The target is a DUF6036 domain-containing protein from Bacteria division WOR-3.

Target sequence: MKIQDIIKALNEEGVTYAVIGGVAVVLYGYVRFTKDIDLIIDFSETNVRRLISALSRLQFQPGVPVNPMDIADAAKRQEWIQEKNAQVVTFYNPHSQLLQIDILLTKSLSEVKTIKQQIDDLEICVVDYDDLIAMKKAVGRPTDLIDVEKLEQIKDA

Starting minibinder sequence: NEEEEEEEIRRKELLEAMEKMANLLFKKIKGSRSPKSIPKLFKLMNEFIEELEKEIEKESSDEELKEVSKRFLERFLKALQ

In silico complex, binder last:
């Protein structure tokens, strides 16, 4: 299974999302290995249903025993964040063991700017460059800071 | 049980080895990327991921994973030209 297959399914189901994290870094021009699909979404019940429908069609299931519709419930998200220190809900497919899909819990799509990129006939909604940089700096792990450095070098060139 | 734990540990170790090997090979990709090359590079990255998943299913050796990674590195470098 390819990352493009996942994005295609999200688009076909009408999911409101933006790609963040390592895939966004690659889409802005720093080519490095990345296997996780990190998403920021709109948390409305309608959108979460569409997300679950797309992921289920691709045989992705939650990595932990949660009701995936609880992603739409702000109180449940806050409970996961505070009690389990969860930043994401992870979905996995037993038949695509290298890929996983992470849904960010700590920030809603309405809190970021997005752009659309085109890869052949596939449209990909991606977090805006400045917001991507801000997210990477806020996390601040060594790999995040390398991503920032490389992306800034590319933009300055 | 003990057998299931050992299998999970072995799987995790294989995934970590694949990631380390892929990262070492991607360190050889240098320079700025033009906007025109990004679609080719994104597609190649996806093909690489798909091929590595096949190697996981085969339980391939480190040497086999390294060979797959070297073939894709050559394709990545060619796409940058």
């Amino acid at each position: 299974m390819k990352i493009q297959d996942i994005i295609k399914a999200l688009n076909e189901e009408g999911v409101t999302y933006a790609v963040i994290g390592g895939v966004a870094v690659v889409l802005y021009g720093y080519v490095r290995f990345t296997k996780d699909i990190d998403l920021i979404i709109d948390f409305s019940e309608t959108n979460v249903r569409r997300l679950i429908s797309a992921l289920s069609r691709l045989q992705f299931q939650p990595g932990v025993p949660v009701n995936p519709m609880d992603i739409a419930d702000a109180a449940k998200r806050q409970e996961w964040i505070q009690e389990k220190n969860a930043q994401v809900v992870t979905f996995y497919n037993p038949h695509s063991q290298l890929l996983q899909i992470d849904i960010l819990l700590t920030k809603s799509l309405s809190e970021v700017k997005t752009i659309k990129q085109q890869i052949d006939d596939l449209e990909i909604c991606v977090v805006d460059y400045d917001d991507l940089i801000a997210m990477k700096k806020a996390v601040g792990r060594p790999t995040d800071l390398i991503d920032v450095e490389k992306l800034e070098q590319i933009k300055d060139a | 049980n003990e057998e299931e734990e050992e299998e999970e540990i072995r799987r995790k170790e294989l995934l970590e080895a694949m990631e380390k090997m892929a990262n070492l090979l991607f360190k050889k990709i240098k320079g700025s990327r033009s906007p025109k090359s990004i679609p080719k590079l994104f597609k190649l990255m996806n093909e690489f991921i798909e091929e590595l998943e096949k190697e996981i299913e085969k339980e391939s050796s480190d040497e086999e994973l390294k060979e797959v990674s070297k073939r894709f590195l050559e394709r990545f470098l060619k796409a940058l030209q």

Every structure and effect reported here came from computational prediction, not from measurement.

When the first design introduced F48L and I56Q into the binder, what we saw was looser predicted binding. In the binder's helix 2, F48 had rested against target F33, and I56 against target L98. A smaller side chain and a polar one may have covered these hydrophobic residues less well, but the new complex could not be modelled with confidence. The starting design remained the baseline.

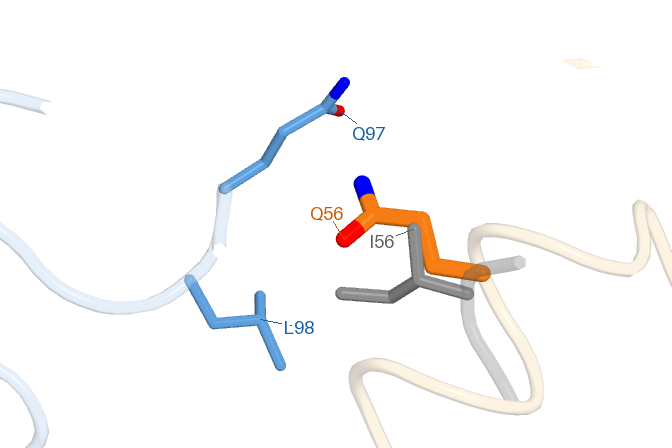
I56Q near target Q97 and L98, with the old side chain gray, the new one orange and target residues blue. Throughout, dashed lines are the polar contacts of just the one model drawn; the text counts only contacts that most of the models share.

Following S32T, I38V and N46G, the complex was predicted to be more stable. In the binder's loop, T32 settled against target I154, which serine had only grazed, plausibly helped by its extra methyl group. In helix 2, V38 kept the contact with target L27. Glycine gave up N46's hydrogen bond to the backbone of target I3, while binder F42 gained a backbone hydrogen bond to target Q4, perhaps because the helix could sit closer. All three edits entered the baseline, their separate effects unknown.

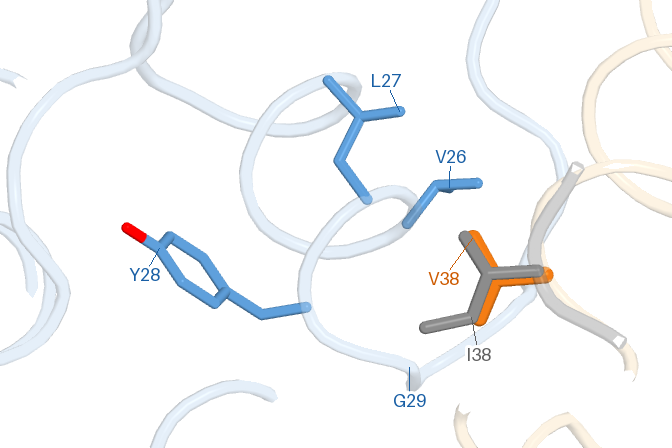
I38V beside target V26, L27, Y28 and G29.

With M21F, I29T and P35K, the binder's modelled hold on the target loosened. None of the original residues had a steady target contact, and the new lysine in helix 2 only brushed target Y28. However, binder R11 lost target Q97, and binder F26 lost target F33, suggesting that helix 1, which carried the other two edits, had shifted. The edits were dropped.

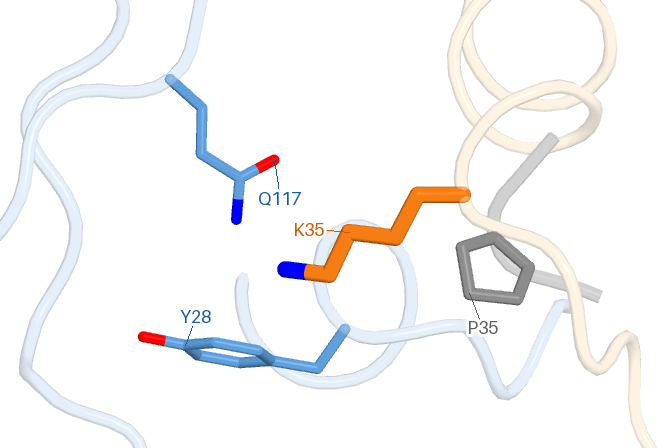
P35K with target Y28 and Q117.

Introducing R11L, A22F and G31S gave looser predicted binding. In helix 1, leucine could not make arginine's hydrogen bond to target Q97, while F22 lay against target F33 as alanine had. In the loop, S31 lost the backbone-to-backbone hydrogen bond between G31 and target V31. Glycine can adopt backbone angles that are difficult for other residues, which may have mattered here. The baseline stood.

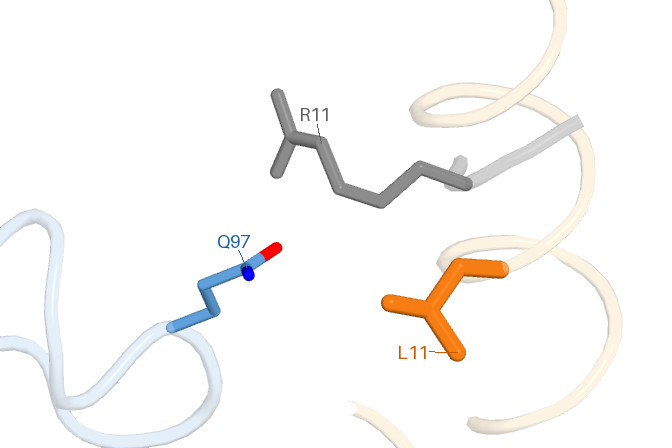
R11L near target Q97, with the old binder laid onto the new pose.

Following L25V and K43N, the computed complex was far more stable. K43, in helix 2, had lain against target I119 and formed a salt bridge with target D120. The shorter asparagine instead hydrogen-bonded to target Q4 and D120, its amide being able both to donate and to accept. Binder K30 also gained contact with target R32, and binder M45 with target V26 and T34, although some contacts elsewhere disappeared. Position 25, in helix 1, had no steady target contact either way, but could have contributed indirectly. Both edits joined the baseline.

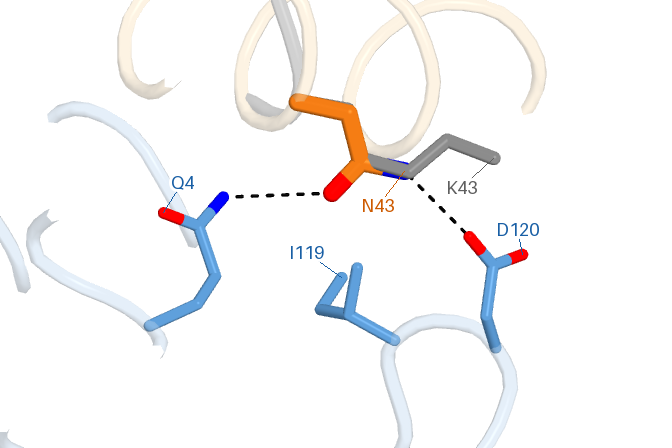
K43N with target Q4, I119 and D120.

With L14M and I29T, the predicted hold loosened. Neither helix 1 position touched the target steadily before or after, so direct contacts did not explain the result. The effect may have passed through the binder's loop, where K30 lost target R32, G31 lost its bond to target V31, and T32 lost target K150. Neither edit was kept.

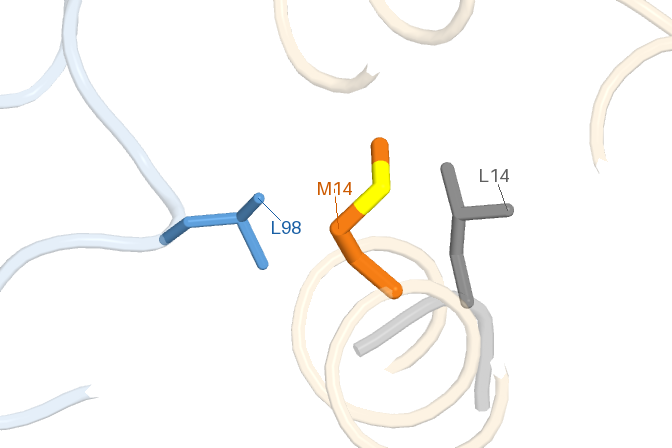
L14M near target L98, with the old binder laid onto the new pose.

When V38H and G46Y were introduced, we saw far looser predicted binding. In helix 2, V38 had sat against target L27, while G46 only skimmed target K2 and Q4. Histidine may have been too polar beside leucine, or tyrosine too bulky where glycine had sufficed. No reliable binding geometry emerged to support either idea, and the baseline was retained.

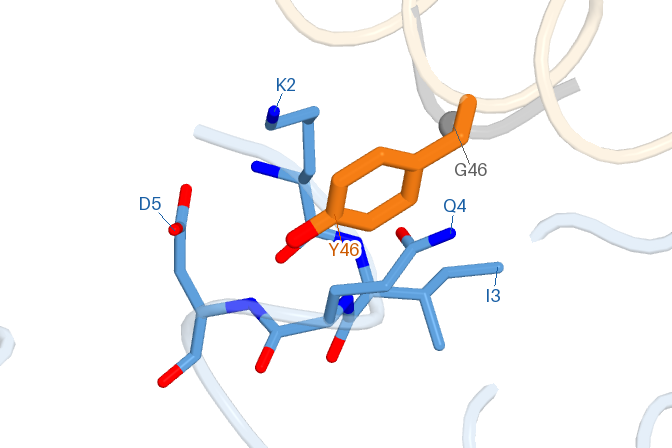
G46Y near target K2, I3, Q4 and D5, with the variant laid onto the earlier design's pose.

Following I49V and E53S, the modelled complex was less stable. Both sat in helix 2. Valine kept target L99 but exchanged target F33 for L98. Binder E53 had pressed against target S96 and L98 and hydrogen-bonded to the backbone of target L99, whereas serine scarcely reached this loop. Side-chain length probably mattered here, and both edits were discarded.

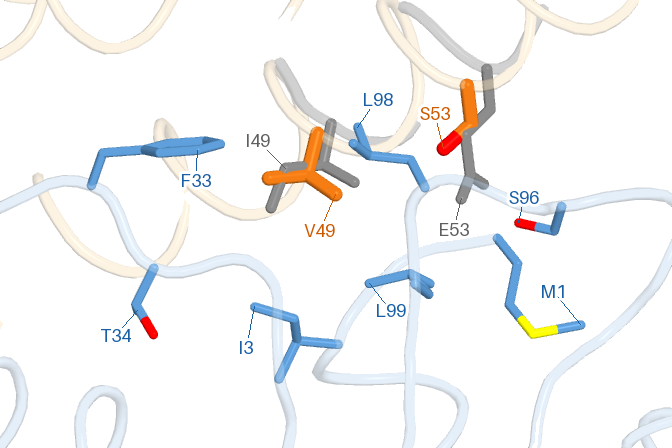
I49V and E53S among target M1, I3, F33, T34, S96, L98 and L99.

With G31R and T32L in the binder's loop, the computed hold loosened. L32 kept target I154 and traded target K150 for Q153, but R31 had no steady partner. The backbone hydrogen bonds from binder position 31 to target V31 and from binder R33 to target G29 both disappeared, suggesting that the loop no longer matched the target's backbone. The baseline did not change.

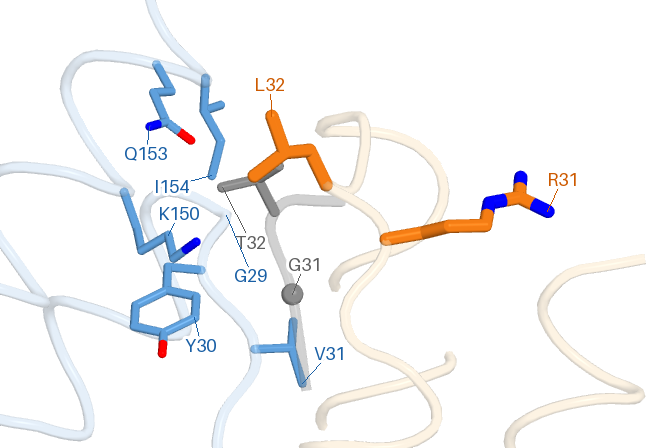
T32L and G31R with target G29, Y30, V31, K150, Q153 and I154.

Introducing L15M, F26L and E47L produced far looser predicted binding. The contacts offered little explanation. In helix 1, M15 added target L98, and L26 still met target R32 and F33; in helix 2, L47 leaned more fully on target K2. One possibility is that leucine poorly replaced F26's flat ring, a shape well suited to lying against arginine and aromatic side chains. None of the edits was carried forward.

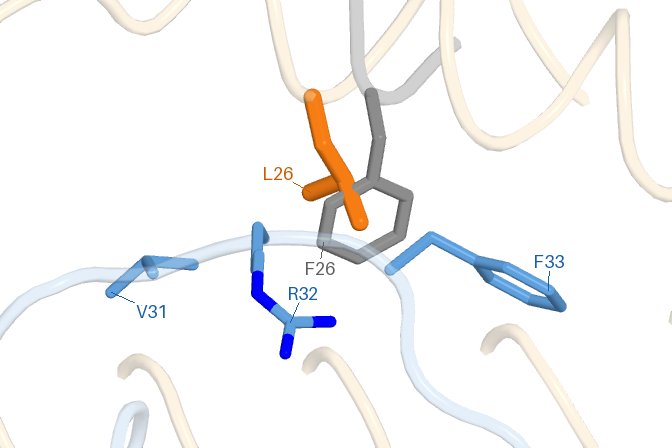
F26L beside target V31, R32 and F33.

Following K30Y and E53K, the complex was predicted to be far less stable. K30, in the binder's loop, had lain along target R32, and E53, in helix 2, had hydrogen-bonded to the backbone of target L99. Lysine reverses glutamate's charge, and its side chain cannot accept a bond from a backbone NH. That may explain the loss, but the new arrangement was too uncertain to interpret. Both edits were set aside.

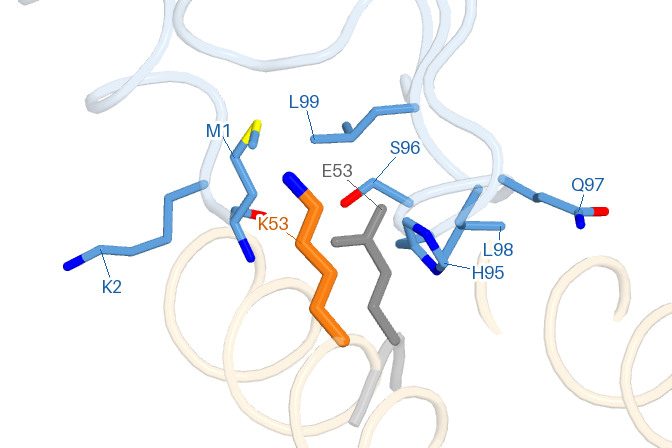
E53K near target M1, K2 and H95 through L99, with the variant laid onto the earlier design's pose.

With F26Y, G31E and F42W, the modelled hold loosened greatly. Y26, in helix 1, added target V31. W42, in helix 2, retained phenylalanine's hydrophobic partners, target I3, V23, L27, I119 and I124, and also reached target I7. Yet E31 lost the backbone bond to target V31, and the neighbouring binder residues K30 and T32 lost their contacts. Loop disruption or crowding by the larger side chains may have outweighed the added contact. The baseline stayed.

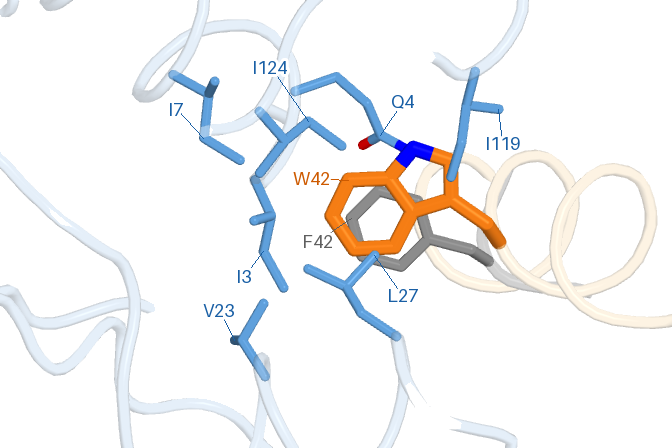
F42W among target I3, Q4, I7, V23, L27, I119 and I124.

When R11E, G31L and L41A were introduced, predicted binding became far looser. In helix 1, E11 gave up a faint contact with target Q97, and in helix 2, A41 still met target V31, though with a smaller side chain. L31 lay against target Y30, V31 and I154, but lacked glycine's backbone bond, and binder K30 and T32 again lost their partners. The new hydrophobic contacts may have come at the cost of a well-seated loop. These edits were not kept.

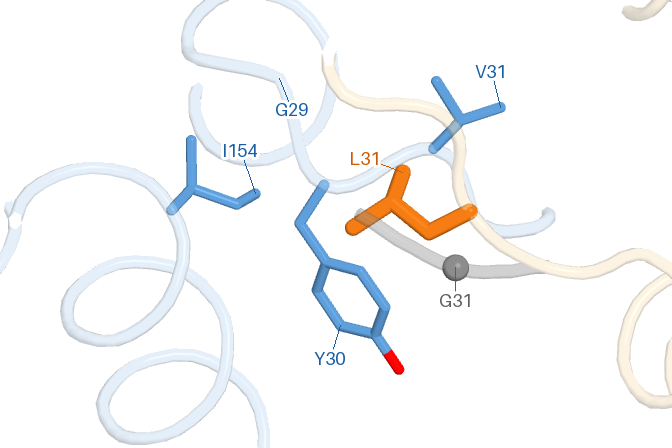
G31L with target G29, Y30, V31 and I154.

Following M18S and P39G, the computed complex was more stable. In helix 1, S18 met target L98, whereas methionine had had no steady partner. In helix 2, G39 only grazed target I119, on which proline had rested. Meanwhile, binder E19 and I56 gained target L98, and binder V38 gained target G29. The smaller residues may have let both helices settle against the target, although neither edit could be credited alone. Both became part of the baseline.

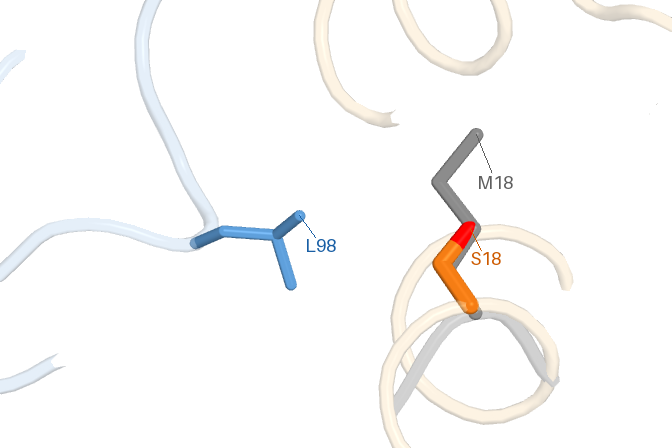
M18S beside target L98.

With L15F and P35K, the predicted hold loosened. F15, in helix 1, touched target Q97 and L98 just as leucine had, and position 35, in helix 2, remained without a steady partner. Despite some gains in and near the loop, binder S18 and E19 lost target L98, and binder K30 lost target R32. The bulkier ring may have nudged helix 1 out of place. The baseline was retained.

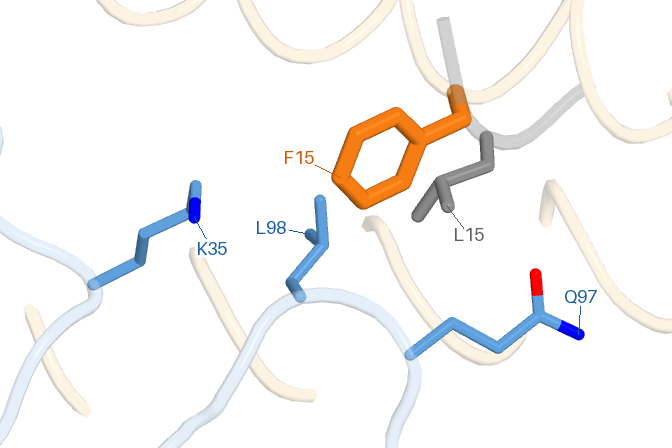
L15F near target K35, Q97 and L98.

Introducing L15F, P35K and F42M gave far looser predicted binding. This design differed from the previous one only by F42M, which isolated that edit as the source of the further decline. M42 kept the backbone bond to target Q4 and touched target V26 and L27, but lost target I3, V23, I119 and I124. A slender, flexible chain apparently filled this hydrophobic pocket less well than a ring. A new hydrogen bond from binder K35 to target Q117 did not compensate, and the edits were dropped.

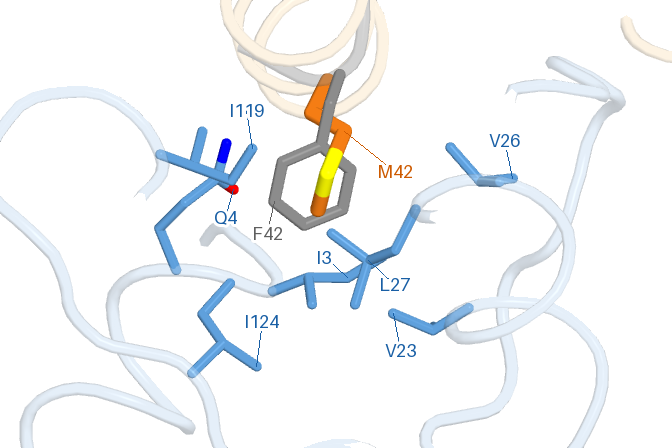
F42M among target I3, Q4, V23, V26, L27, I119 and I124.

Following F26L and I29T, both in helix 1, the modelled complex was far less stable. L26 still met target R32 and F33, and T29 gained a hydrogen bond to the backbone of target V31. Further back along the helix, however, binder L15 lost target Q97, and binder S18 and E19 lost target L98, suggesting a shift of the helix. Both designs containing F26L fared far worse, which pointed to the value of the ring, though that edit was never tested alone. The baseline stood.

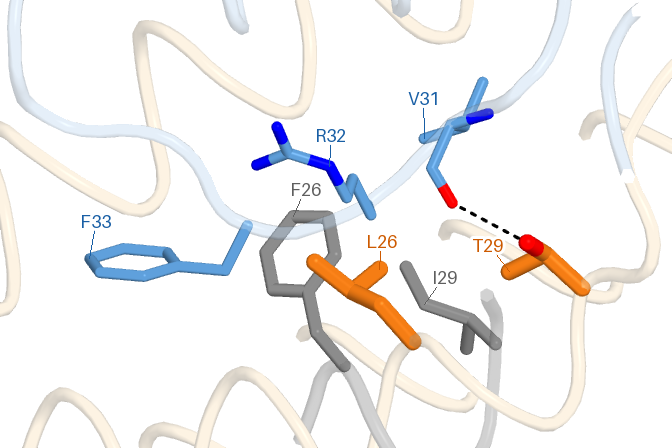
F26L and I29T beside target V31, R32 and F33.

The best design overall was therefore the one that added M18S and P39G to the earlier S32T, I38V, N46G, L25V and K43N. It was predicted to bind far better than the starting design, and its interface was modelled with confidence.

Final minibinder sequence: NEEEEEEEIRRKELLEASEKMANLVFKKIKGTRSPKSVGKLFNLMGEFIEELEKEIEKESSDEELKEVSKRFLERFLKALQ

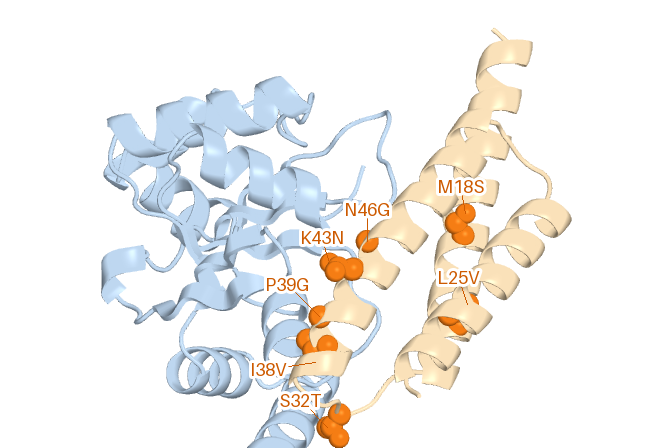
The whole final complex, with the target pale blue, the binder pale orange and the side chains that differ from the start as orange spheres.

Against this target, the predictions favored a helix 2 anchored by phenylalanine at position 42, in the pocket formed by target I3, V23, L27, I119 and I124. Nonpolar binder residues V38, L41, M45, I49, L52 and I56 extended that surface from target L27 to target L98 and L99. Polar side chains complemented it, with binder N43 bonding to target D120 and binder E53 reaching target S96 and the backbone of target Q97 through L99. On helix 1, the favored design placed phenylalanine at 26 against target R32 and F33, and leucine at 15 against target Q97 and L98. In the binder's loop, G31 and R33 paired through their backbones with target V31 and G29, while threonine at 32 met target K150 and I154. Small residues at binder positions 18, 39 and 46 accompanied improvements.

The clearest edit to avoid was F42M. The predictions also disfavored designs that replaced G31, removed the ring at 26, shortened E53 or reversed its charge, put bulky residues at 38 and 46, or carried I29T or P35K. Those edits always came with others, so their individual costs remained inferences.